Side-chain replacements in an antibody Fv against a PLAT domain-containing protein

The target, a PLAT domain-containing protein from Pseudonocardiaceae, had the sequence: MTDELTTGIASALTEAAPDGWAKVSLTVSATVLAYDYATEIRLADGRSGDIDLPAEVRGGFRELRTRMYEPGRGTWFSAKIVLTPGVAPEFTFNFDEDPKWWPPLHPTTFTRDLETFPRDEQHVPAWLRNLVAQGTQLERERDTPA

The starting Fv had the sequence: VH: QVQLQESGPGLVKPSETLSLTCTVSGFSISSYRLHWVRQAPGKGLEWLGVILEDGTTYYNTPFTSRLTISVDTSKNQFSLKLSSVTAADTAVYYCAREDYYDLDHWGQGTLVTVSS VL: EIVLTQSPDFQSVTPKEKVTITCRASQSVKPWLHWYQQKPDQSPKLLIKHVNILESGIPSRFSGSGSGTDFTLTINSLEAEDAATYYCQQDNRMTWTFGQGTKLEIK

The predicted pose of the binder on its target:
């Protein structure tokens, strides 16, 4: 765990939160080719708020994903940070569950991701195996001259 | 920092060979597919050819008899030679790197004029 | 032999407008379709890769979509700096072709 990186992300996100915030939730879904950032802001009066994510938060998660790579076991496909005033930031990381991208990513994005962050066979979930197999077929077709 | 830079003569006489070099830094040329693309003045982009990681080349059909792409790994350079040039070969020539099927970094381009 | 045909060839546009550029492939190329931006006297810049994935550093006003043969680049709220020529490019089956380009100018 890279405490400096998570502390920097939490600090930058806190600074970007709107006045009167009561809860900030950020979910990051990622492959090496594509990152998605979904925010949910609750204000103290119960209404929804808005946030403009700082570049430091976006860059922090990209670097965090790389640093959390464990050879043979991969890295996370989604992460979540929850901020509540007066409470330590709460991070969670999903290594193995389908993050269920919407719109769906093309299978080749997962093929490239597994090439970049390899996993031993026993650590490749079925949903990932299926997508990687489809992506591999598309790569073969791309690399086969007409 | 990934960089590509084209170099070579800006003026070439008709019927002679156009010869350009692309010097790269920030990556090893043996790890990426490398392309040449050109653009005639006021016209669109025209793909010329690629050299793969293993040295295999593919050329755009009109150029197969005139084009050679080669690599010098010791200098981190790759080159283009286009023989028997005419005025129709006057263009800005770009080198570009392919990372997972897209051309993610391009050189600045160099204008080559074919004229007597 | 895969031909990419862009539409329109040229468009004069007003800032803040939504702009749509299309690219039609003569045969299926998905997901191997990319978009490049070229400003005057500059080299092309990768904008969108693999149909709909924004390259790092590209503003979110740009988006891509498409099917196997019909693809769209959208600029949601045009800015003056977006005046440029836009090219689609495919690389399926060890072939590489560019569309003919779409030039956007600001009124």
């Amino acid at each position: 765990m890279t405490d400096e990186l998570t502390t920097g992300i939490a600090s930058a996100l806190t600074e970007a939160a709107p006045d009167g915030w009561a809860k900030v939730s950020l979910t990051v879904s990622a492959t090496v080719l594509a990152y998605d950032y979904a925010t949910e802001i609750r204000l103290a009066d119960g209404r929804s708020g808005d946030i403009d994510l700082p570049a430091e938060v976006r860059g922090g998660f990209r670097e965090l994903r790389t640093r959390m790579y464990e050879p043979g076991r991969g890295t996370w496909f989604s992460a979540k940070i929850v901020l509540t005033p007066g409470v330590a930031p709460e991070f969670t990381f999903n290594f193995d569950e389908d993050p269920k991208w919407w719109p769906p990513l093309h299978p080749t994005t997962f093929t490239r991701d597994l090439e970049t962050f390899p996993r031993d066979e026993q650590h490749v979930p079925a949903w990932l195996r299926n997508l990687v197999a489809q992506g591999t077929q598309l790569e073969r077709e791309r690399d086969t001259p007409a | 920092q990934v960089q590509l830079q084209e170099s070579g003569p800006g003026l070439v006489k008709p019927s002679e060979t156009l010869s350009l070099t692309c010097t790269v830094s920030g990556f090893s040329i043996s790890s990426y597919r490398l392309h040449w693309v050109r653009q005639a003045p006021g016209k669109g982009l025209e793909w010329l050819g690629v050299i793969l990681e293993d040295g295999t080349t593919y050329y755009n059909t009109p150029f197969t008899s005139r084009l050679t792409i080669s690599v010098d790994t010791s200098k981190n350079q790759f080159s283009l030679k286009l023989s028997s040039v005419t005025a129709a070969d006057t263009a800005v020539y770009y080198c570009a790197r392919e990372d997972y099927y897209d051309l993610d970094h391009w050189g600045q381009g160099t204008l080559v004029t074919v004229s007597s | 032999e895969i031909v990419l045909t862009q539409s329109p060839d040229f468009q004069s546009v007003t800032p803040k407008e939504k702009v749509t550029i299309t690219c039609r492939a003569s045969q299926s190329v998905k997901p191997w379709l990319h978009w490049y931006q070229q400003k005057p006297d500059q080299s092309p810049k990768l904008l969108i890769k693999h149909v709909n994935i924004l390259e790092s550093g590209i503003p979110s006003r740009f988006s891509g979509s498409g099917s196997g043969t019909d693809f769209t680049l959208t600029i949601n709220s045009l800015e003056a700096e977006d005046a440029a020529t836009y090219y689609c490019q495919q690389d399926n089956r060890m072939t590489w072709t560019f569309g003919q380009g779409t030039k956007l100018e600001i009124k």

The site centred on the target's C-terminal segment, Leu138 to Ala146, alongside Leu33, His106, Thr108 and Arg112. Antibody residues are marked HC (heavy chain) or LC (light chain) and numbered sequentially along each chain; unmarked residues belong to the target. Initially, Arg142 formed salt bridges with HC Glu98 and LC Asp91 and lay against HC Tyr101 and LC Trp32. All structures and effects on binding described here were computed, not measured.

1. The first trial combined HC D99L and LC R93E. HC Asp99 had formed a salt bridge with Arg112, while LC Arg93 had touched Ala146 and shared a backbone hydrogen bond with Arg142. In silico, affinity declined sharply relative to the starting design, which remained the baseline. The variant could not be placed reliably. Removing a charge pair and introducing a carboxylate near Glu141 may both have contributed.

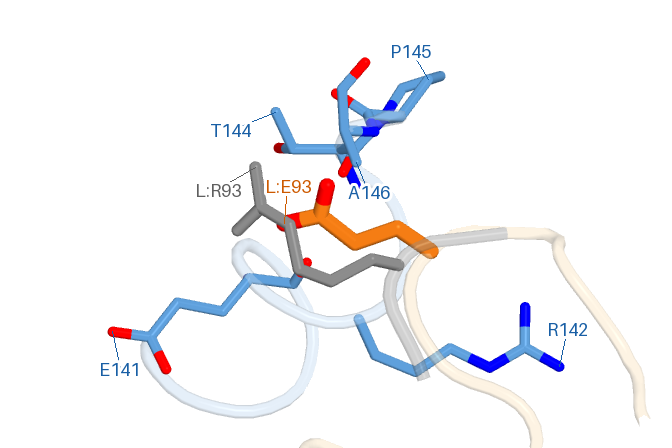
LC R93E is overlaid on the earlier pose near Glu141, Arg142 and Ala146, with the old side chain gray, the new orange and target residues blue. Dashes in these pictures mark polar contacts in a single prediction; the description keeps to bonds found in a majority of the models.

2. HC Y100G was paired with LC M94G. HC Tyr100 had contacted Leu33, Thr108, Arg112 and Glu139, hydrogen-bonding to Glu139 and the Thr108 backbone. LC Met94 had rested on Asp143 and Pro145, its backbone bonded to that of Arg142. Affinity was estimated to be far below the baseline's. No dependable pose emerged, but two glycines plausibly removed packing and loosened both loops.

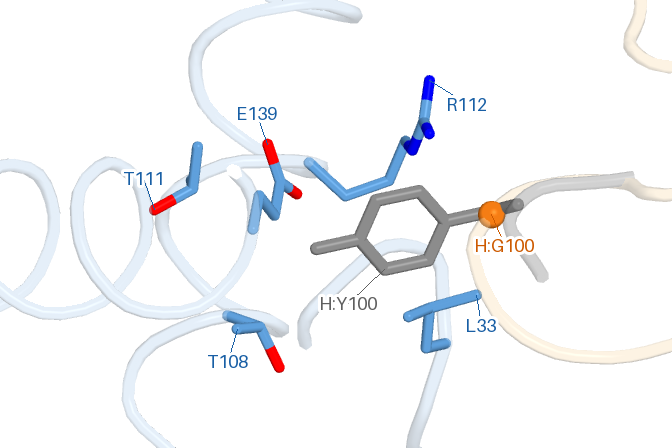
HC Y100G is shown with Leu33, Thr108, Arg112 and Glu139.

3. HC Y100P, LC N92F and LC W96Y altered the same tyrosine and two marginal contacts: LC Asn92 had grazed Glu141 and Arg142, and LC Trp96 only Arg142. Together they were predicted to strengthen the interaction, and all three entered the baseline. LC Phe92 packed against Glu141 and Arg142, and LC Tyr96 hydrogen-bonded to Arg142. HC Pro100 touched only Arg112, while the HC Asp99 salt bridge and a hydrogen bond from HC Tyr101 to Asp143 disappeared. Better enclosure of Arg142 and a stiffer loop may have outweighed these losses, although no replacement was isolated.

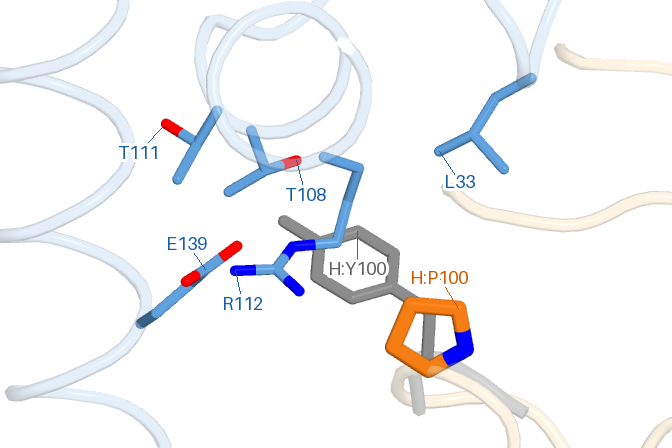
HC Y100P is shown with Leu33, Thr108, Arg112 and Glu139.

4. LC D91Y and LC M94K replaced the aspartate that held Arg142 through charge, packing and a backbone hydrogen bond, and the methionine covering Asp143 and Pro145. Computed affinity fell far below the baseline's. The binding geometry was uncertain, but a bulky, neutral ring probably could not substitute for a carboxylate beside Arg142.

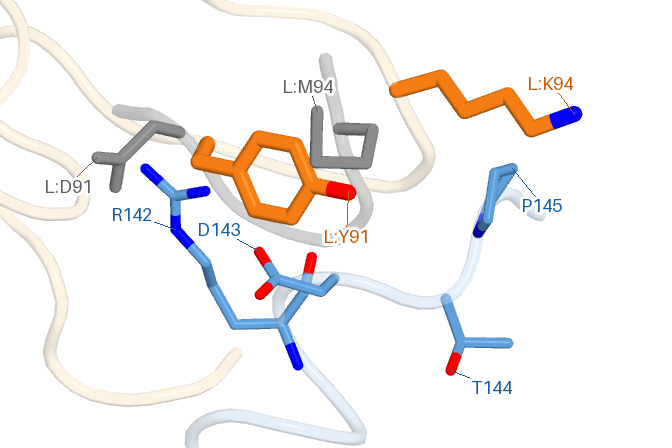
LC D91Y and LC M94K are overlaid on the earlier pose near Arg142, Asp143 and Pro145.

5. LC R93H and LC Y96I changed the arginine beside Arg142 and Ala146 and the tyrosine bonded to Arg142. The variant's affinity was estimated to be lower than the baseline's. LC His93 kept the arginine's contacts and added hydrogen bonds to the Glu141 and Thr144 backbones, but LC Ile96 made no persistent contact and LC Met94 left Pro145. Losing the ring near Arg142 may have cost more than the new bonds returned.

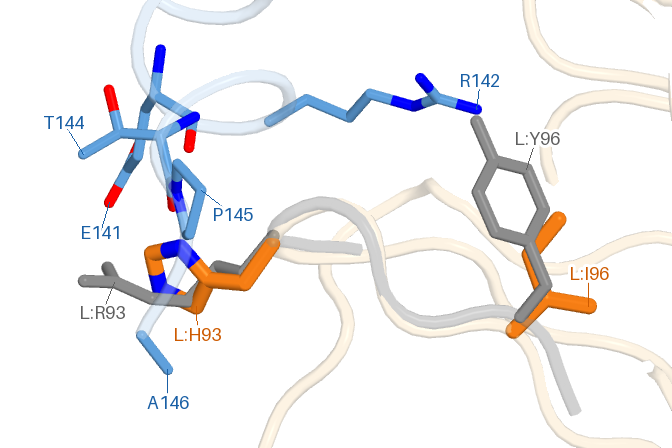
LC R93H and LC Y96I appear with Glu141, Arg142, Thr144 and Ala146.

6. LC K49S, at a framework lysine lying against Leu33, accompanied LC R93L and LC Y96T, at the same two neighbours of Arg142. These replacements weakened the modelled interaction relative to the baseline. LC Leu93 preserved the arginine's contacts, whereas LC Ser49 and LC Thr96 had no stable partner, suggesting that the shorter side chains could not reach.

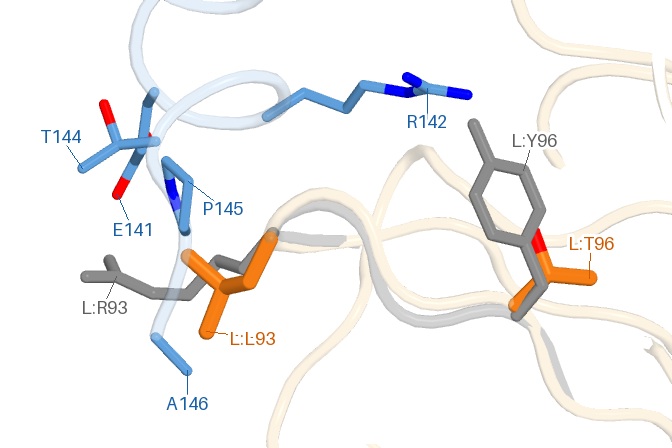
LC R93L and LC Y96T appear with Arg142 and Ala146.

7. LC R93Y and LC Y96L again replaced these two hydrogen-bonding partners of Arg142. In silico, affinity dropped steeply from the baseline. New contacts could not be assigned, but every non-aromatic replacement of LC Tyr96 had accompanied a decline. This suggested a preference for a ring, although LC Arg93 had always changed too.

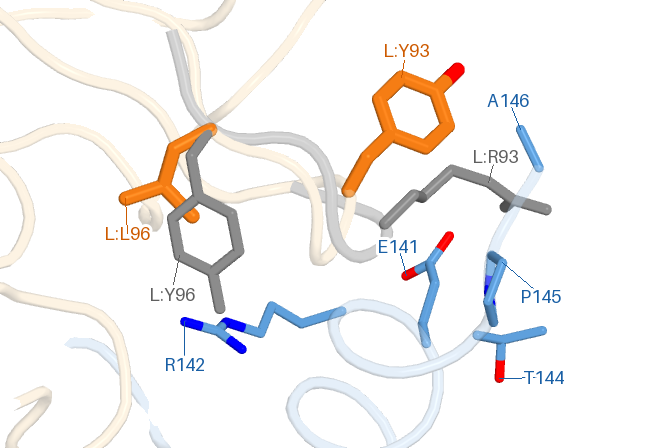
LC R93Y and LC Y96L are overlaid on the earlier pose near Glu141, Arg142 and Ala146.

8. This trial combined LC I53F, LC L54K and LC F92M. LC Ile53 had touched Ala34, LC Leu54 had lacked a lasting contact, and LC Phe92 had covered Glu141 and Arg142. Estimated affinity was much lower than the baseline's. Without a trustworthy pose, crowding near Ala34 and lost aromatic packing remained only possible explanations.

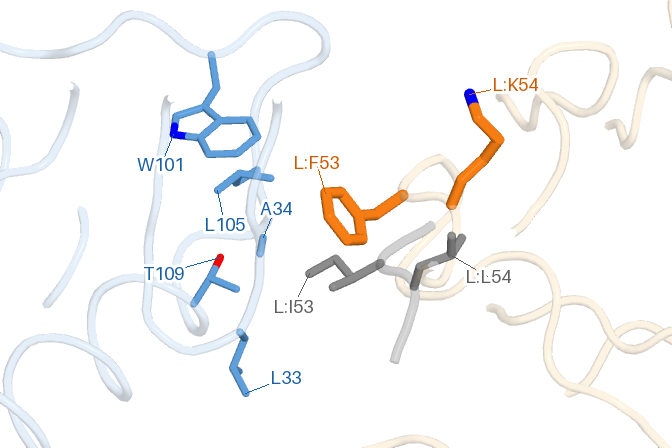
LC I53F and LC L54K are shown with Leu33, Ala34 and Leu105.

9. HC R33N was made with LC W32M. HC Arg33 had paired with Asp143, despite the like charge of nearby Arg142, and LC Trp32 had spanned His106, Thr108, Leu138, Glu139 and Arg142. The pair was predicted to weaken the baseline interaction greatly. No pose was well supported; any relief of repulsion was presumably outweighed by losing the salt bridge and the broad indole surface.

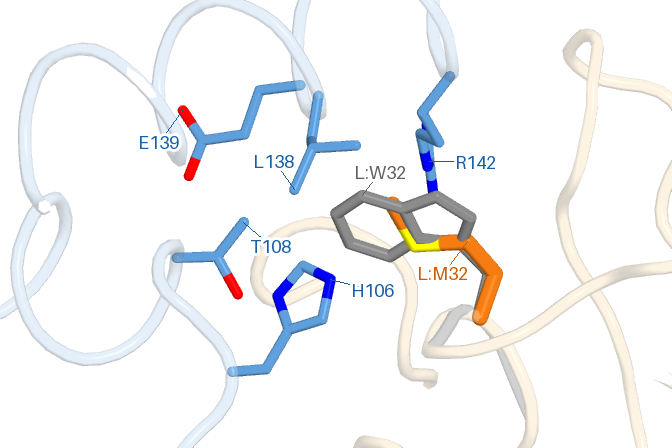
LC W32M is overlaid on the earlier pose among His106, Thr108, Leu138, Glu139 and Arg142.

10. HC I29V and HC E53K affected residues with no sustained target contact. Computed affinity was on par with the baseline, which was retained. HC Pro100 and HC Tyr101 reached Leu33, and the latter also Thr108, while LC Asp91 and LC Tyr96 lost hydrogen bonds to Arg142. These indirect changes may have cancelled out, and the LC Tyr96 bond itself appeared dispensable.

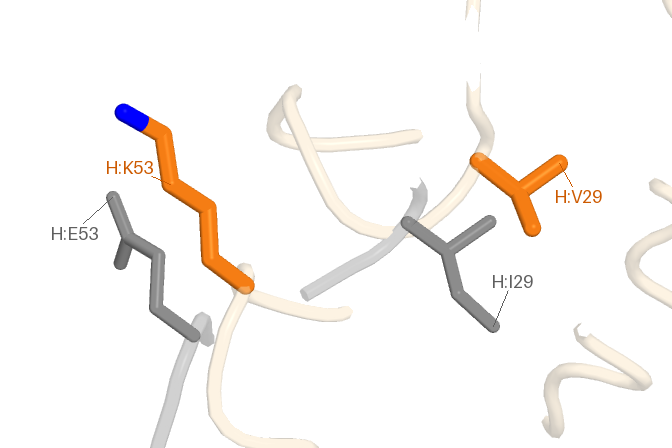
HC I29V and HC E53K are shown, with no target residue close enough to draw.

11. LC D91S and LC M94Y replaced an acidic partner of Arg142 and the methionine against Asp143 and Pro145. Affinity was estimated to be far lower than the baseline's, and the complex could not be modelled confidently. As in trial 4, the missing carboxylate was a likely cause, though inseparable from the loss of methionine.

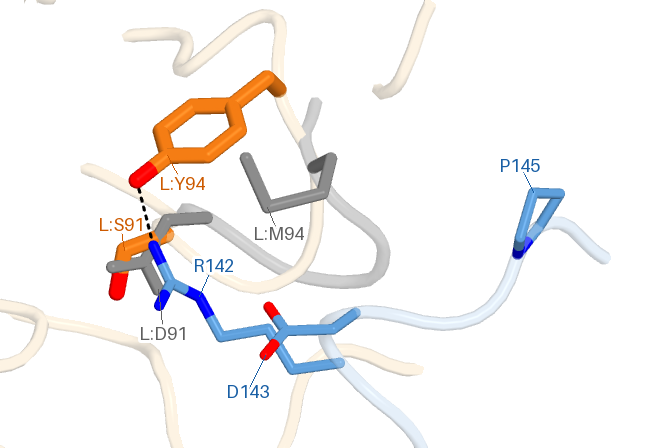
LC D91S and LC M94Y appear with Arg142, Asp143 and Pro145.

12. HC Y58R and LC P31G changed a tyrosine resting on Pro145 and a proline resting on His106. They greatly strengthened the predicted interaction over the baseline and were carried forward. HC Arg58 still contacted Pro145, while LC Gly31 only brushed His106. Nearby, LC Lys30 gained a hydrogen bond from its backbone to His106 and a salt bridge with Glu141, and LC His50 met Thr108. Glycine may have let the loop settle into a better conformation, although the arginine could also have contributed.

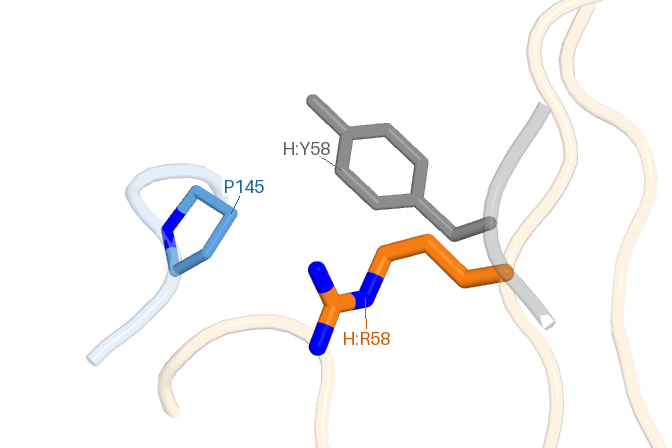
HC Y58R is shown beside Pro145.

13. LC G31A and LC S56T enlarged residues that had lightly touched His106 and Arg62, respectively. In silico, affinity declined sharply relative to the new baseline. LC Thr56 packed against and hydrogen-bonded to Arg62, LC Ile53 reached Thr109, and LC Tyr96 leaned on Arg142. However, LC Ala31 still only skimmed His106, and LC Lys30 lost its backbone bond to that residue. Even a methyl group may have disfavoured the loop shape that glycine allowed.

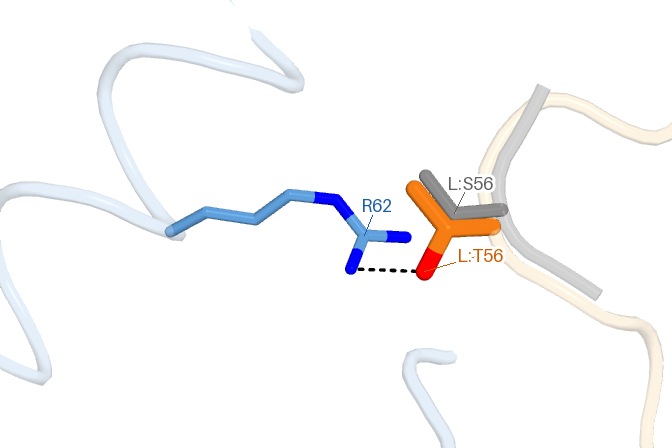
LC S56T is shown beside Arg62.

14. HC P100G removed the proline against Arg112, and LC G31P reverted the glycine skirting His106. Estimated affinity was far below the baseline's. The HC Gly100 backbone bonded to Arg142 and LC Pro31 regained its His106 packing, but LC Lys30 lost both recently gained interactions and LC His50 left His106. This was consistent with glycine suiting LC position 31 but making HC position 100 too flexible, although the effects were not separated.

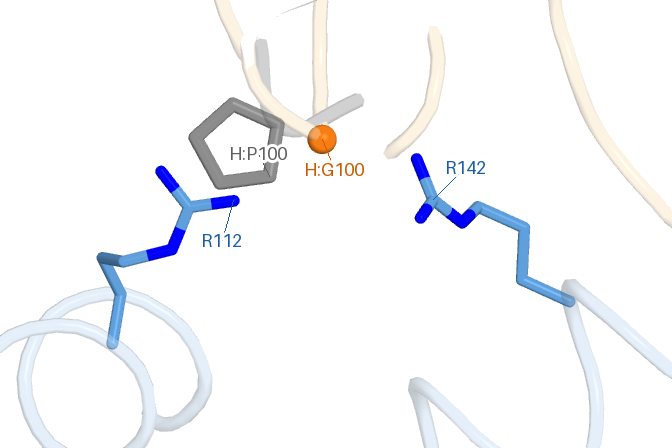
HC P100G is shown with Arg112 and Arg142.

The best design came from trial 12 and was predicted to bind far more strongly than the starting Fv. It carried HC Y58R, HC Y100P, LC P31G, LC N92F and LC W96Y, giving the sequence: VH: QVQLQESGPGLVKPSETLSLTCTVSGFSISSYRLHWVRQAPGKGLEWLGVILEDGTTRYNTPFTSRLTISVDTSKNQFSLKLSSVTAADTAVYYCAREDPYDLDHWGQGTLVTVSS VL: EIVLTQSPDFQSVTPKEKVTITCRASQSVKGWLHWYQQKPDQSPKLLIKHVNILESGIPSRFSGSGSGTDFTLTINSLEAEDAATYYCQQDFRMTYTFGQGTKLEIK

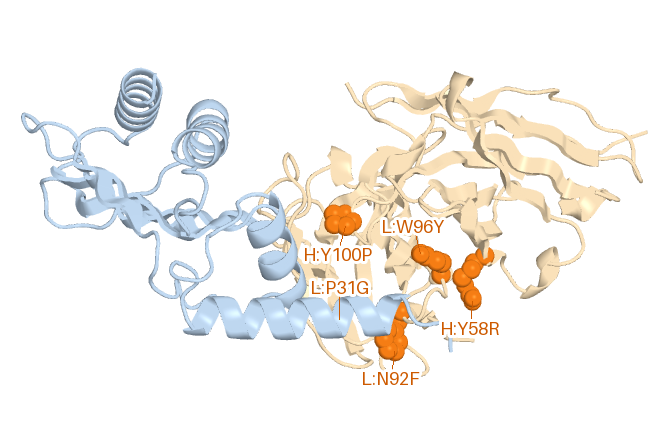
The final complex is shown with the target pale blue, the binder pale orange and the replaced side chains as orange spheres.

Overall, the predictions favoured enclosing Arg142 with carboxylates at HC Glu98 and LC Asp91, aromatic rings at HC Tyr101, LC Trp32, LC Phe92 and LC Tyr96, and backbone hydrogen bonds from LC Arg93 and LC Met94. Around this core, basic side chains met target acids, with HC Arg33 at Asp143 and both LC Lys30 and LC Arg93 at Glu141, while the long side chains of LC Met94 and HC Arg58 covered Pro145. The favoured loops had glycine at LC position 31 and proline at HC position 100. Although replacements were only assessed in groups, the predictions argued against neutralising LC Asp91, removing the rings around Arg142, placing glycine at HC position 100, or enlarging LC Gly31, even when peripheral contacts were gained.